# Side-chain substitutions in a minibinder for an LTXXQ motif family protein

The target surface considered here belongs to an LTXXQ motif family protein from Cyclobacteriaceae. It is mostly helical, mixing hydrophobic side chains with charged and polar ones, and runs into a loop near the C-terminus.

Target sequence: MKTKLFALMIFFALPLISNAQQINDEIKLIQSAFGMEKRALLEQYMELPADSGFWPVYEAYETERRGLMKERILIINEYLEKLPNLTEADADRIALKAMKNTASLSGVASKHYKKVKGAIGAINAAKFVQFENYIQSTVLLAITESLPFIGELDN

The starting binder, a three-helix design of 86 residues, had no reliably modeled position on the target.

Starting binder sequence: MKRREVFILILERMIKTVKDLSKFFVEVAKKSGRSKEDVEEIENFFKKFLKALKRMKRRFKNNDDDDDDDEFRKLKKIYLQILAFI

Co-folded model of the target and the binder:
């Protein structure tokens, strides 16, 4: 616990010019710390035994979801880099990638819901979906609010 | 130029979002039963990251130097990777 938060403090001291390997290592520590906080809250919310069959399914879901979110972040990064001189072709490709990523995230959610329901029943599976929707909707809103609209700075 | 104005806008949006994420992460940490000291460490991380973003925005507004593109890319990468794990 304190080791993860201590690593966050080290991240704050990072110089403006630093190597890519050090930055990636520090980001991984921050990302792991948030994952532990989400897991801890979910443990309190779900009130399931520590040996419940839910937990392996949840961790598999989280691994697959985070992979697709990394893909989404790469798509967003390309959008931000191309935006000053956005072409028709790049706009189309980026939009199609974003829509495909959204469909994949929905499919991962549906696939894992079926496994969660099989493990803990429909009432508890619905509880999990409500928790997850709250978290993911908050993140999606934060991402959306960070993106300039196409044309916002055109003159 | 148009490119610098886009970077300033992106930084403004990142600053707003990091403020909102700070509140969200603090809320999650408190609800998960984290100590006051742990919550303060999370708050301090976001405070320092906000300071770095605001400094970069100021440097772009002052048109200070071309090396700012590399610093902006590093800050953007940190921001986007934080988002990837929520």
């Amino acid at each position: 616990m304190k080791t993860k938060l201590f690593a966050l403090m080290i991240f704050f001291a990072l110089p403006l010019i630093s190597n890519a390997q050090q930055i990636n290592d520090e980001i991984k520590l921050i990302q792991s710390a948030f994952g532990m906080e989400k897991r801890a809250l979910l443990e309190q919310y779900m009130e399931l035994p520590a040996d419940s069959g839910f937990w392996p399914v949840y961790e598999a879901y989280e691994t697959e979801r985070r992979g697709l979110m990394k893909e989404r972040i790469l798509i967003i990064n390309e959008y931000l880099e191309k935006l000053p001189n956005l072409t028709e072709a790049d706009a189309d490709r980026i939009a199609l990638k974003a829509m495909k990523n959204t469909a994949s995230l929905s499919g991962v959610a549906s696939k894992h819901y079926k496994k969660v329901k099989g493990a803990i029943g429909a009432i508890n599976a619905a509880k999990f979906v409500q928790f997850e929707n709250y978290i993911q909707s908050t993140v999606l809103l934060a991402i959306t609010e960070s993106l300039p609209f196409i044309g916002e700075l055109d003159n | 130029m148009k490119r610098r104005e886009v970077f300033i806008l992106i930084l403004e949006r990142m600053i707003k979002t990091v403020k909102d994420l700070s509140k969200f992460f603090v809320e999650v940490a408190k609800k998960s039963g984290r100590s006051k000291e742990d919550v303060e460490e999370i708050e301090n991380f976001f405070k320092k990251f906000l300071k770095a973003l605001k400094r970069m925005k100021r440097r772009f507004k002052n048109n200070d130097d071309d090396d700012d593109d590399d610093e902006f890319r590093k800050l953007k990468k940190i921001y986007l990777q934080i988002l990837a794990f929520i």

All structures and binding effects below were computed, and none was tested by experiment. Each variant was built on the running best and compared with it.

## K to M at position 48, I to L at position 78, Q to I at position 81

These substitutions in helices 2 and 3 left predicted binding about the same. They replaced a charged and a polar side chain with hydrophobic ones and swapped one leucine isomer for another, but neither design docked convincingly. The starting design remained the running best.

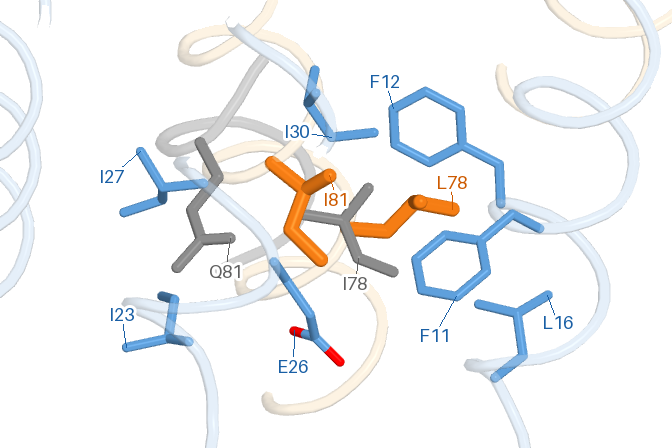
Binder Q to I at position 81 and I to L at position 78 near target I23, E26, I27 and I30, with old side chains gray, new ones orange and target residues blue. Only one of the repeated predictions is pictured each time, with dashes for its possible hydrogen bonds; the description keeps to bonds found in a majority of the models.

## R to K at position 34

Computed binding hardly moved with this substitution in the loop after helix 1. Lysine preserved the positive charge, and the binder still had no dependable placement from which to read contacts. The variant was set aside.

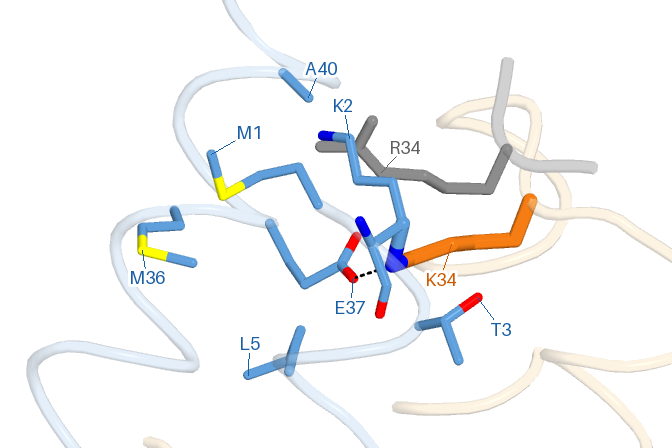
Binder R to K at position 34, with target residues including M36, E37 and A40.

## I to H at position 10, F to T at position 25, D to F at position 38

This variant underperformed in silico. Helix 1 traded hydrophobic side chains for more polar ones, while helix 2 exchanged an acid for an aromatic ring. With both poses uncertain, contacts could not explain the decline, and the starting design stayed.

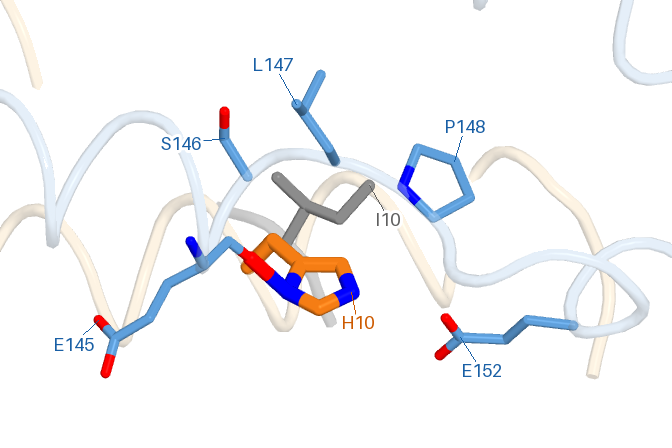
Binder I to H at position 10 near target S146, L147 and P148, with the old binder laid onto the new pose.

## F to W at position 24, K to Q at position 74, K to N at position 77

Predicted binding was much stronger, and a well-defined complex appeared. In helix 3, binder N77 formed a hydrogen bond with the target's own N77, while binder Q74 only grazed target I23. The larger ring of W24, in helix 1, found no consistent partner.

Paired asparagines suit each other because each amide can donate and accept hydrogen bonds. That pairing may have helped fix the pose, but no substitution in this group could be credited alone. All three were carried forward in the new running best.

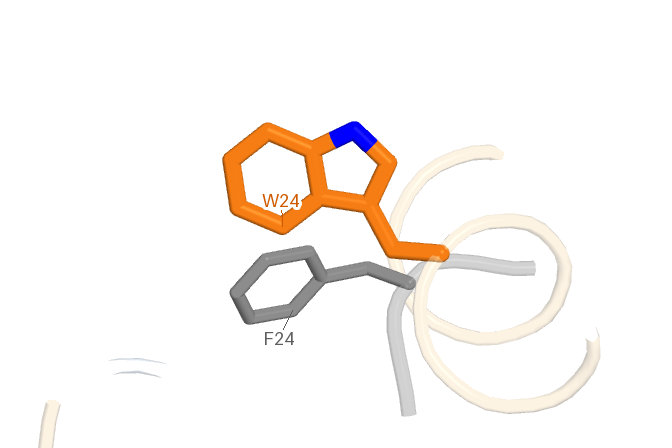
Binder F to W at position 24, with the old binder laid onto the new pose and no target residue close enough to draw.

## I to Y at position 78, L to V at position 83, F to M at position 85

Together, these helix 3 substitutions were expected to hurt greatly. Binder I78 had rested against target I27, and L83 against target A142 and I143. Binder F85 had lain against target Q31 and R66, its backbone hydrogen bonding to R65 and R66.

The variant lost its defined pose and was dropped. Added bulk, shorter reach or the missing ring could each have spoiled the fit.

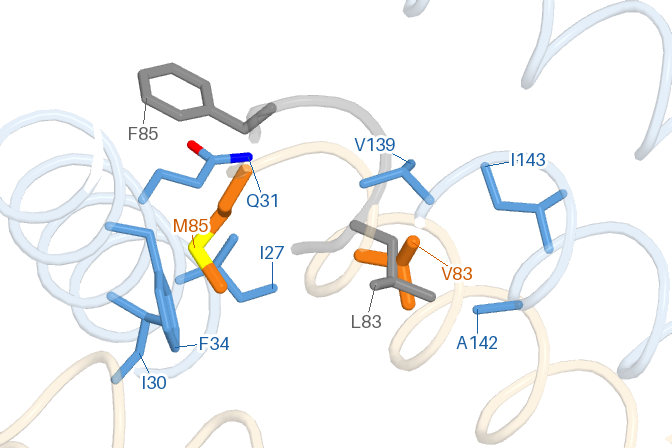
Binder F to M at position 85 and L to V at position 83, laid onto the earlier pose near target Q31, A142 and I143.

## M to A at position 56

Computed binding went down sharply after this helix 2 substitution. Neither side chain touched the target consistently, yet the binder shifted. In helix 1, V6, F7 and I10 left target E152, L153 and S146, respectively, while L9, I10 and R13 met target P148, L80 and S146.

Methionine may have supported the binder's own fold, though the contacts did not establish a cause. M56 was retained.

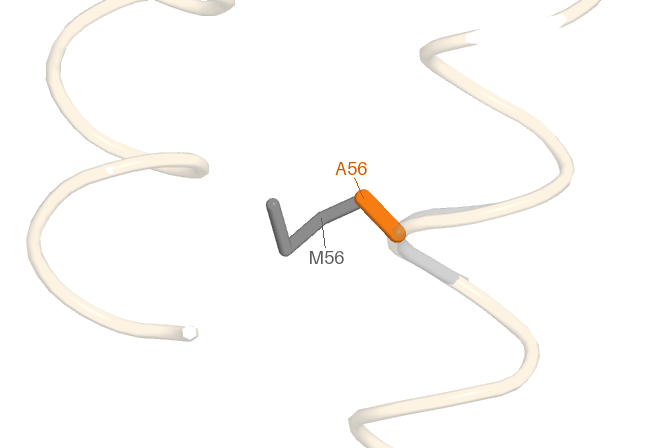
Binder M to A at position 56, with the old binder laid onto the new pose and no target residue within drawing range.

## F to N at position 85

With asparagine at the end of helix 3, the design was expected to be a far weaker binder. N85 still touched target Q31 but lost the packing against R66 and the backbone hydrogen bonds to R65 and R66. The pose moved, and binder V6, F7 and I10 lost contacts as L9 settled against the target's C-terminal loop.

A broad ring probably seated this end of the helix better than a small amide could. F85 stayed.

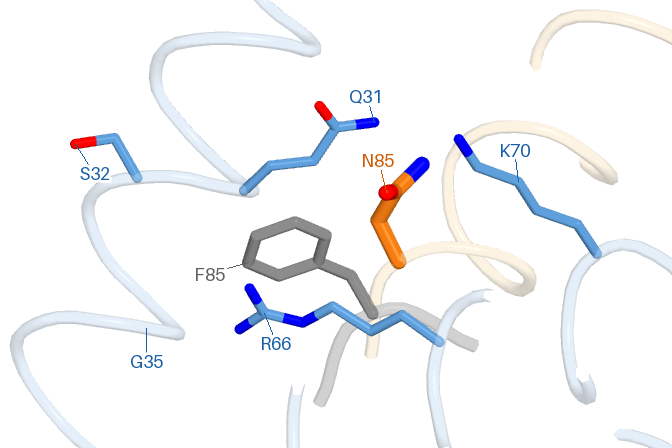
Binder F to N at position 85 beside target Q31, G35 and R66.

## R to W at position 34, K to G at position 48, Q to E at position 81

Predicted binding was much weaker for this combination. The binder's loop residue R34 had leaned on target A33 and M36, and K48 in helix 2 had formed a salt bridge with target E26. Binder Q81, in helix 3, had contacted target I27, with a backbone hydrogen bond to Q31.

No reliable pose survived. Glycine removed the bridging charge and may have loosened its helix, while glutamate put a charge beside a hydrophobic partner, but these effects could not be separated. The running best was unchanged.

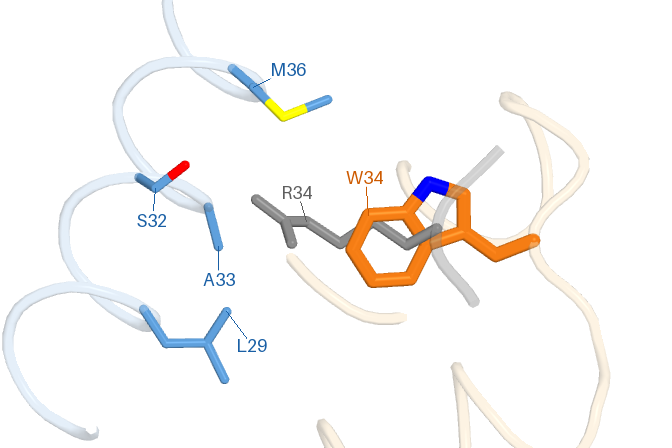
Binder R to W at position 34, laid onto the earlier pose near target L29, A33 and M36.

## N to Q at position 77

Lengthening this helix 3 side chain was expected to hurt severely. Binder N77 had hydrogen bonded to target N77, whereas the glutamine variant had no trustworthy placement. Since both residues carry an amide, the site probably depended on reach and geometry as well as polarity. Asparagine was kept.

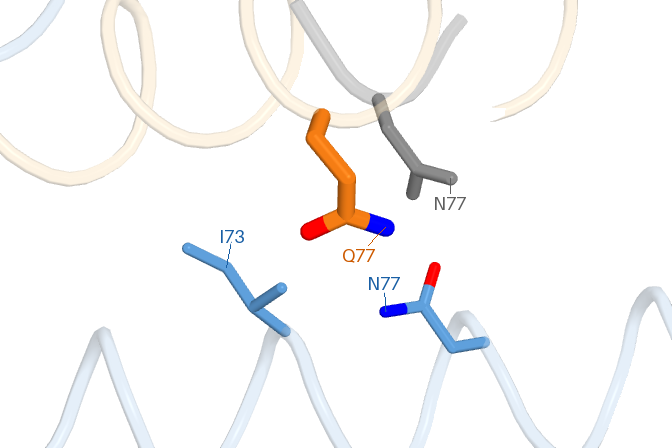
Binder N to Q at position 77 beside target I73 and N77.

## F to V at position 25

This helix 1 variant underperformed badly in silico. Binder F25 had covered target A33 and F34, and with valine the complex was no longer well defined. Valine is hydrophobic too, but was probably too short to cover that patch, and it favors helices less. F25 remained.

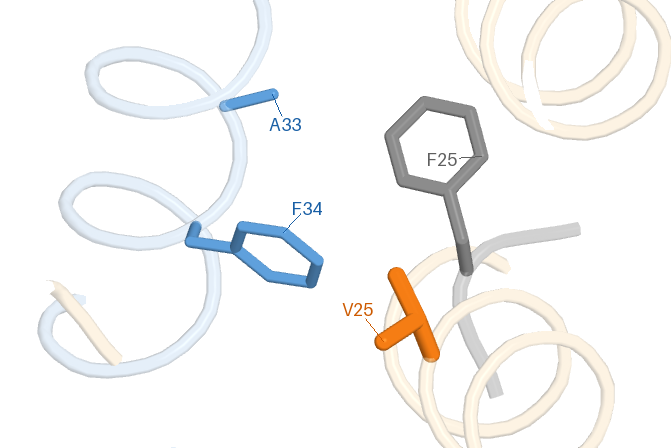
Binder F to V at position 25 next to target A33 and F34.

## L to M at position 21, F to N at position 25, F to L at position 85

Computed binding fell steeply with these substitutions in helices 1 and 3. Binder L21 and F25 had shared target F34, while F85 had engaged target Q31, R65 and R66. The modeled pose became unreliable, and the variant was discarded. Losing the rings fitted the earlier single substitutions at 25 and 85, leaving methionine's own effect unknown.

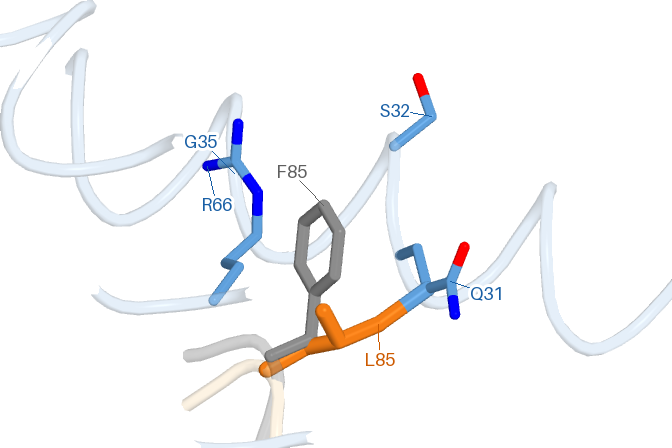
Binder F to L at position 85 near target Q31, S32 and R66.

## M to Y at position 14, N to T at position 77, I to W at position 86

The resulting design was expected to be a much weaker binder. In helix 1, M14 had touched target S146, and in helix 3, N77 had paired with target N77. The binder's terminal I86 had nestled against target F34 and V139, its backbone hydrogen bonding to K38 and R65.

The variant could not be placed with confidence and was not kept. Threonine lacked the amide, and the bulky rings may have crowded their sites.

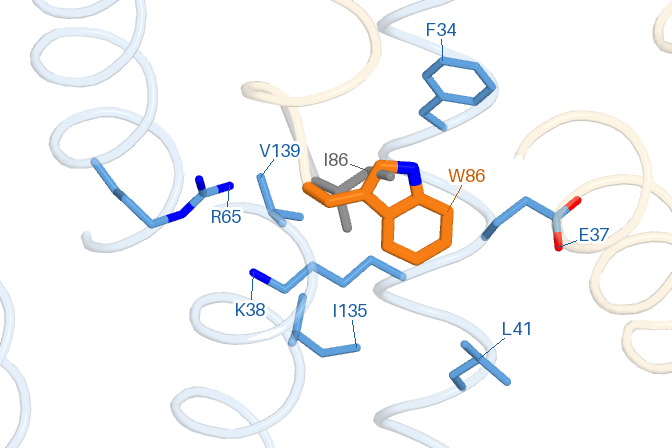
Binder I to W at position 86 among target F34, K38, R65 and V139.

## K to L at position 76

This helix 3 variant outperformed the running best in silico. Binder K76 had lain against target S146 and hydrogen bonded to its backbone, whereas L76 only brushed target L80, S146 and L147. Elsewhere, binder R13 gained a hydrogen bond to the backbone of target E145, and binder R73 came to rest on target L80.

An uncharged side chain may have suited the neighboring leucines better, or the gain may have come through those new arginine contacts. L76 was carried forward in the new running best.

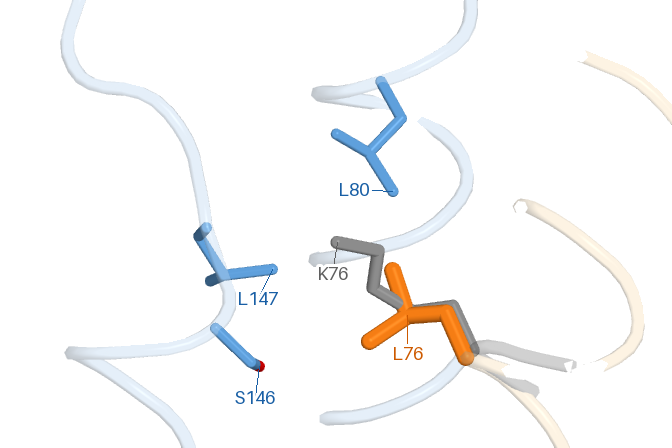
Binder K to L at position 76 near target L80, S146 and L147.

## S to A at position 32, Y to F at position 79, F to N at position 85

Predicted binding was far weaker with this set. At the end of helix 1, A32 lost serine's hydrogen bond to target E37. In helix 3, F79 still touched target S146 but lacked the hydroxyl that had bonded to the backbone of A142. Binder N85 kept contact with target Q31 and R66 but lost the backbone bond to R65.

The pose also slid, with binder V6, F7 and M14 losing contacts despite gains elsewhere. Asparagine at 85 had already hurt alone, so the cost of removing the hydroxyls was unclear. None of these substitutions was kept.

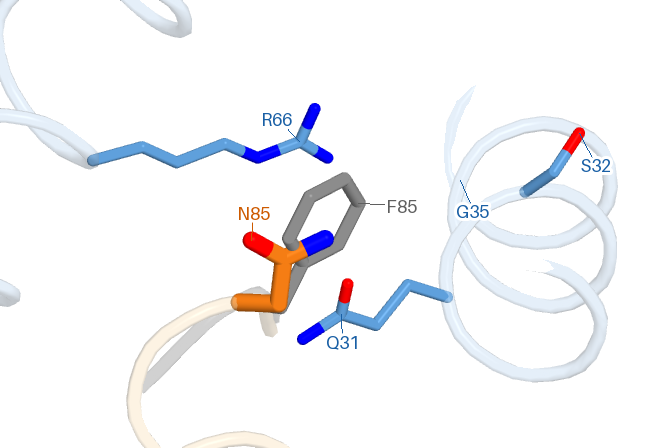
Binder F to N at position 85 with target Q31, S32, G35 and R66.

## T to V at position 17

Computed binding went down with this helix 1 substitution. Binder T17 had only skimmed target A142, while V17 packed against it, trading a hydroxyl for a methyl group. Binder V28 also gained target L41, and binder R34 lost target M36. These small changes did not clearly explain the decline, and T17 stayed.

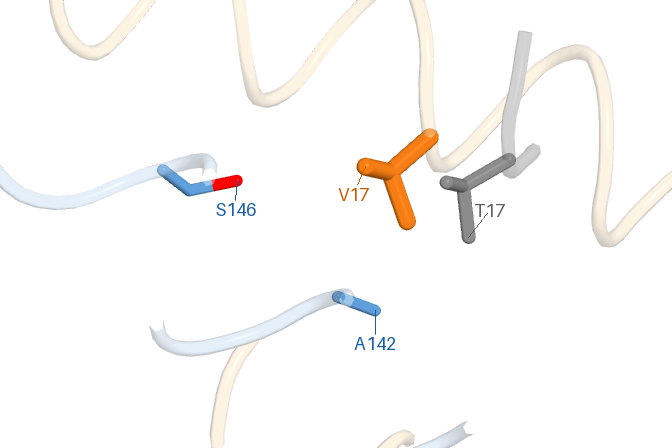
Binder T to V at position 17 beside target A142 and S146.

## D to K at position 70

This charge reversal in helix 3 was expected neither to help nor to hurt appreciably. Neither residue made lasting contact with the target, which probably explained the tolerance. Binder I42 gained a contact with target L29, but the running best was unchanged.

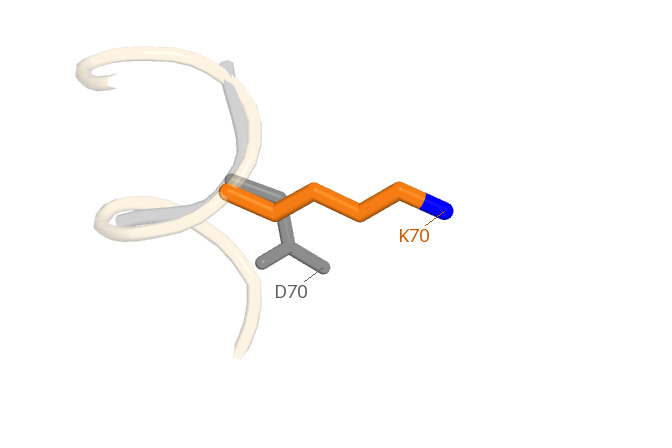
Binder D to K at position 70, with no target residue near enough to draw.

## The overall best design

The best design carried F to W at position 24, K to Q at position 74, K to L at position 76 and K to N at position 77. Its predicted binding was far stronger than the start's, with a well-defined interface in which binder W24 now lay against target F34.

Final binder sequence: MKRREVFILILERMIKTVKDLSKWFVEVAKKSGRSKEDVEEIENFFKKFLKALKRMKRRFKNNDDDDDDDEFRQLLNIYLQILAFI

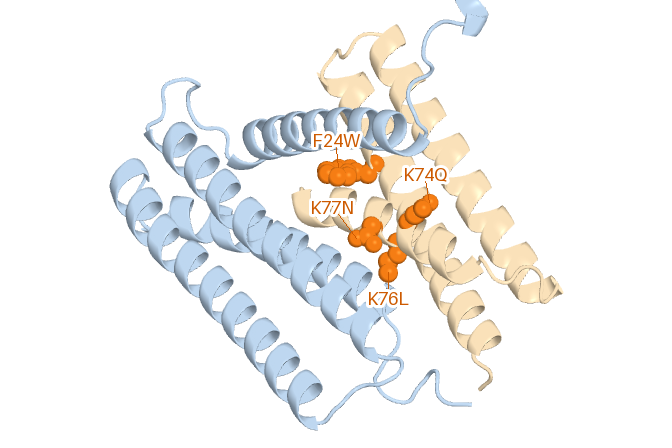
The final complex, with the target pale blue, the binder pale orange and side chains that differ from the start as orange spheres.

## What the predictions favored on this target

The predictions favored hydrophobic coverage of target F34, supplied by binder L21, W24, F25, F46, I82 and I86, with binder I78 on target I27 and L83 on A142 and I143. Single substitutions most clearly supported phenylalanine at binder positions 25 and 85, asparagine at 77 facing target N77, and leucine over lysine at 76.

Polar contacts accompanied this packing: binder K48 with target E26, S32 and R34 with target E37, Y79 with the backbone of target A142, and the binder's C-terminal backbone with target K38, R65 and R66. The side chains involved were never tested alone in a defined complex.

The models argued against shrinking the rings at binder 25 and 85, lengthening N77, or replacing T17 with valine. They also favored keeping binder M56, a reminder that a residue with no steady target contact could still matter.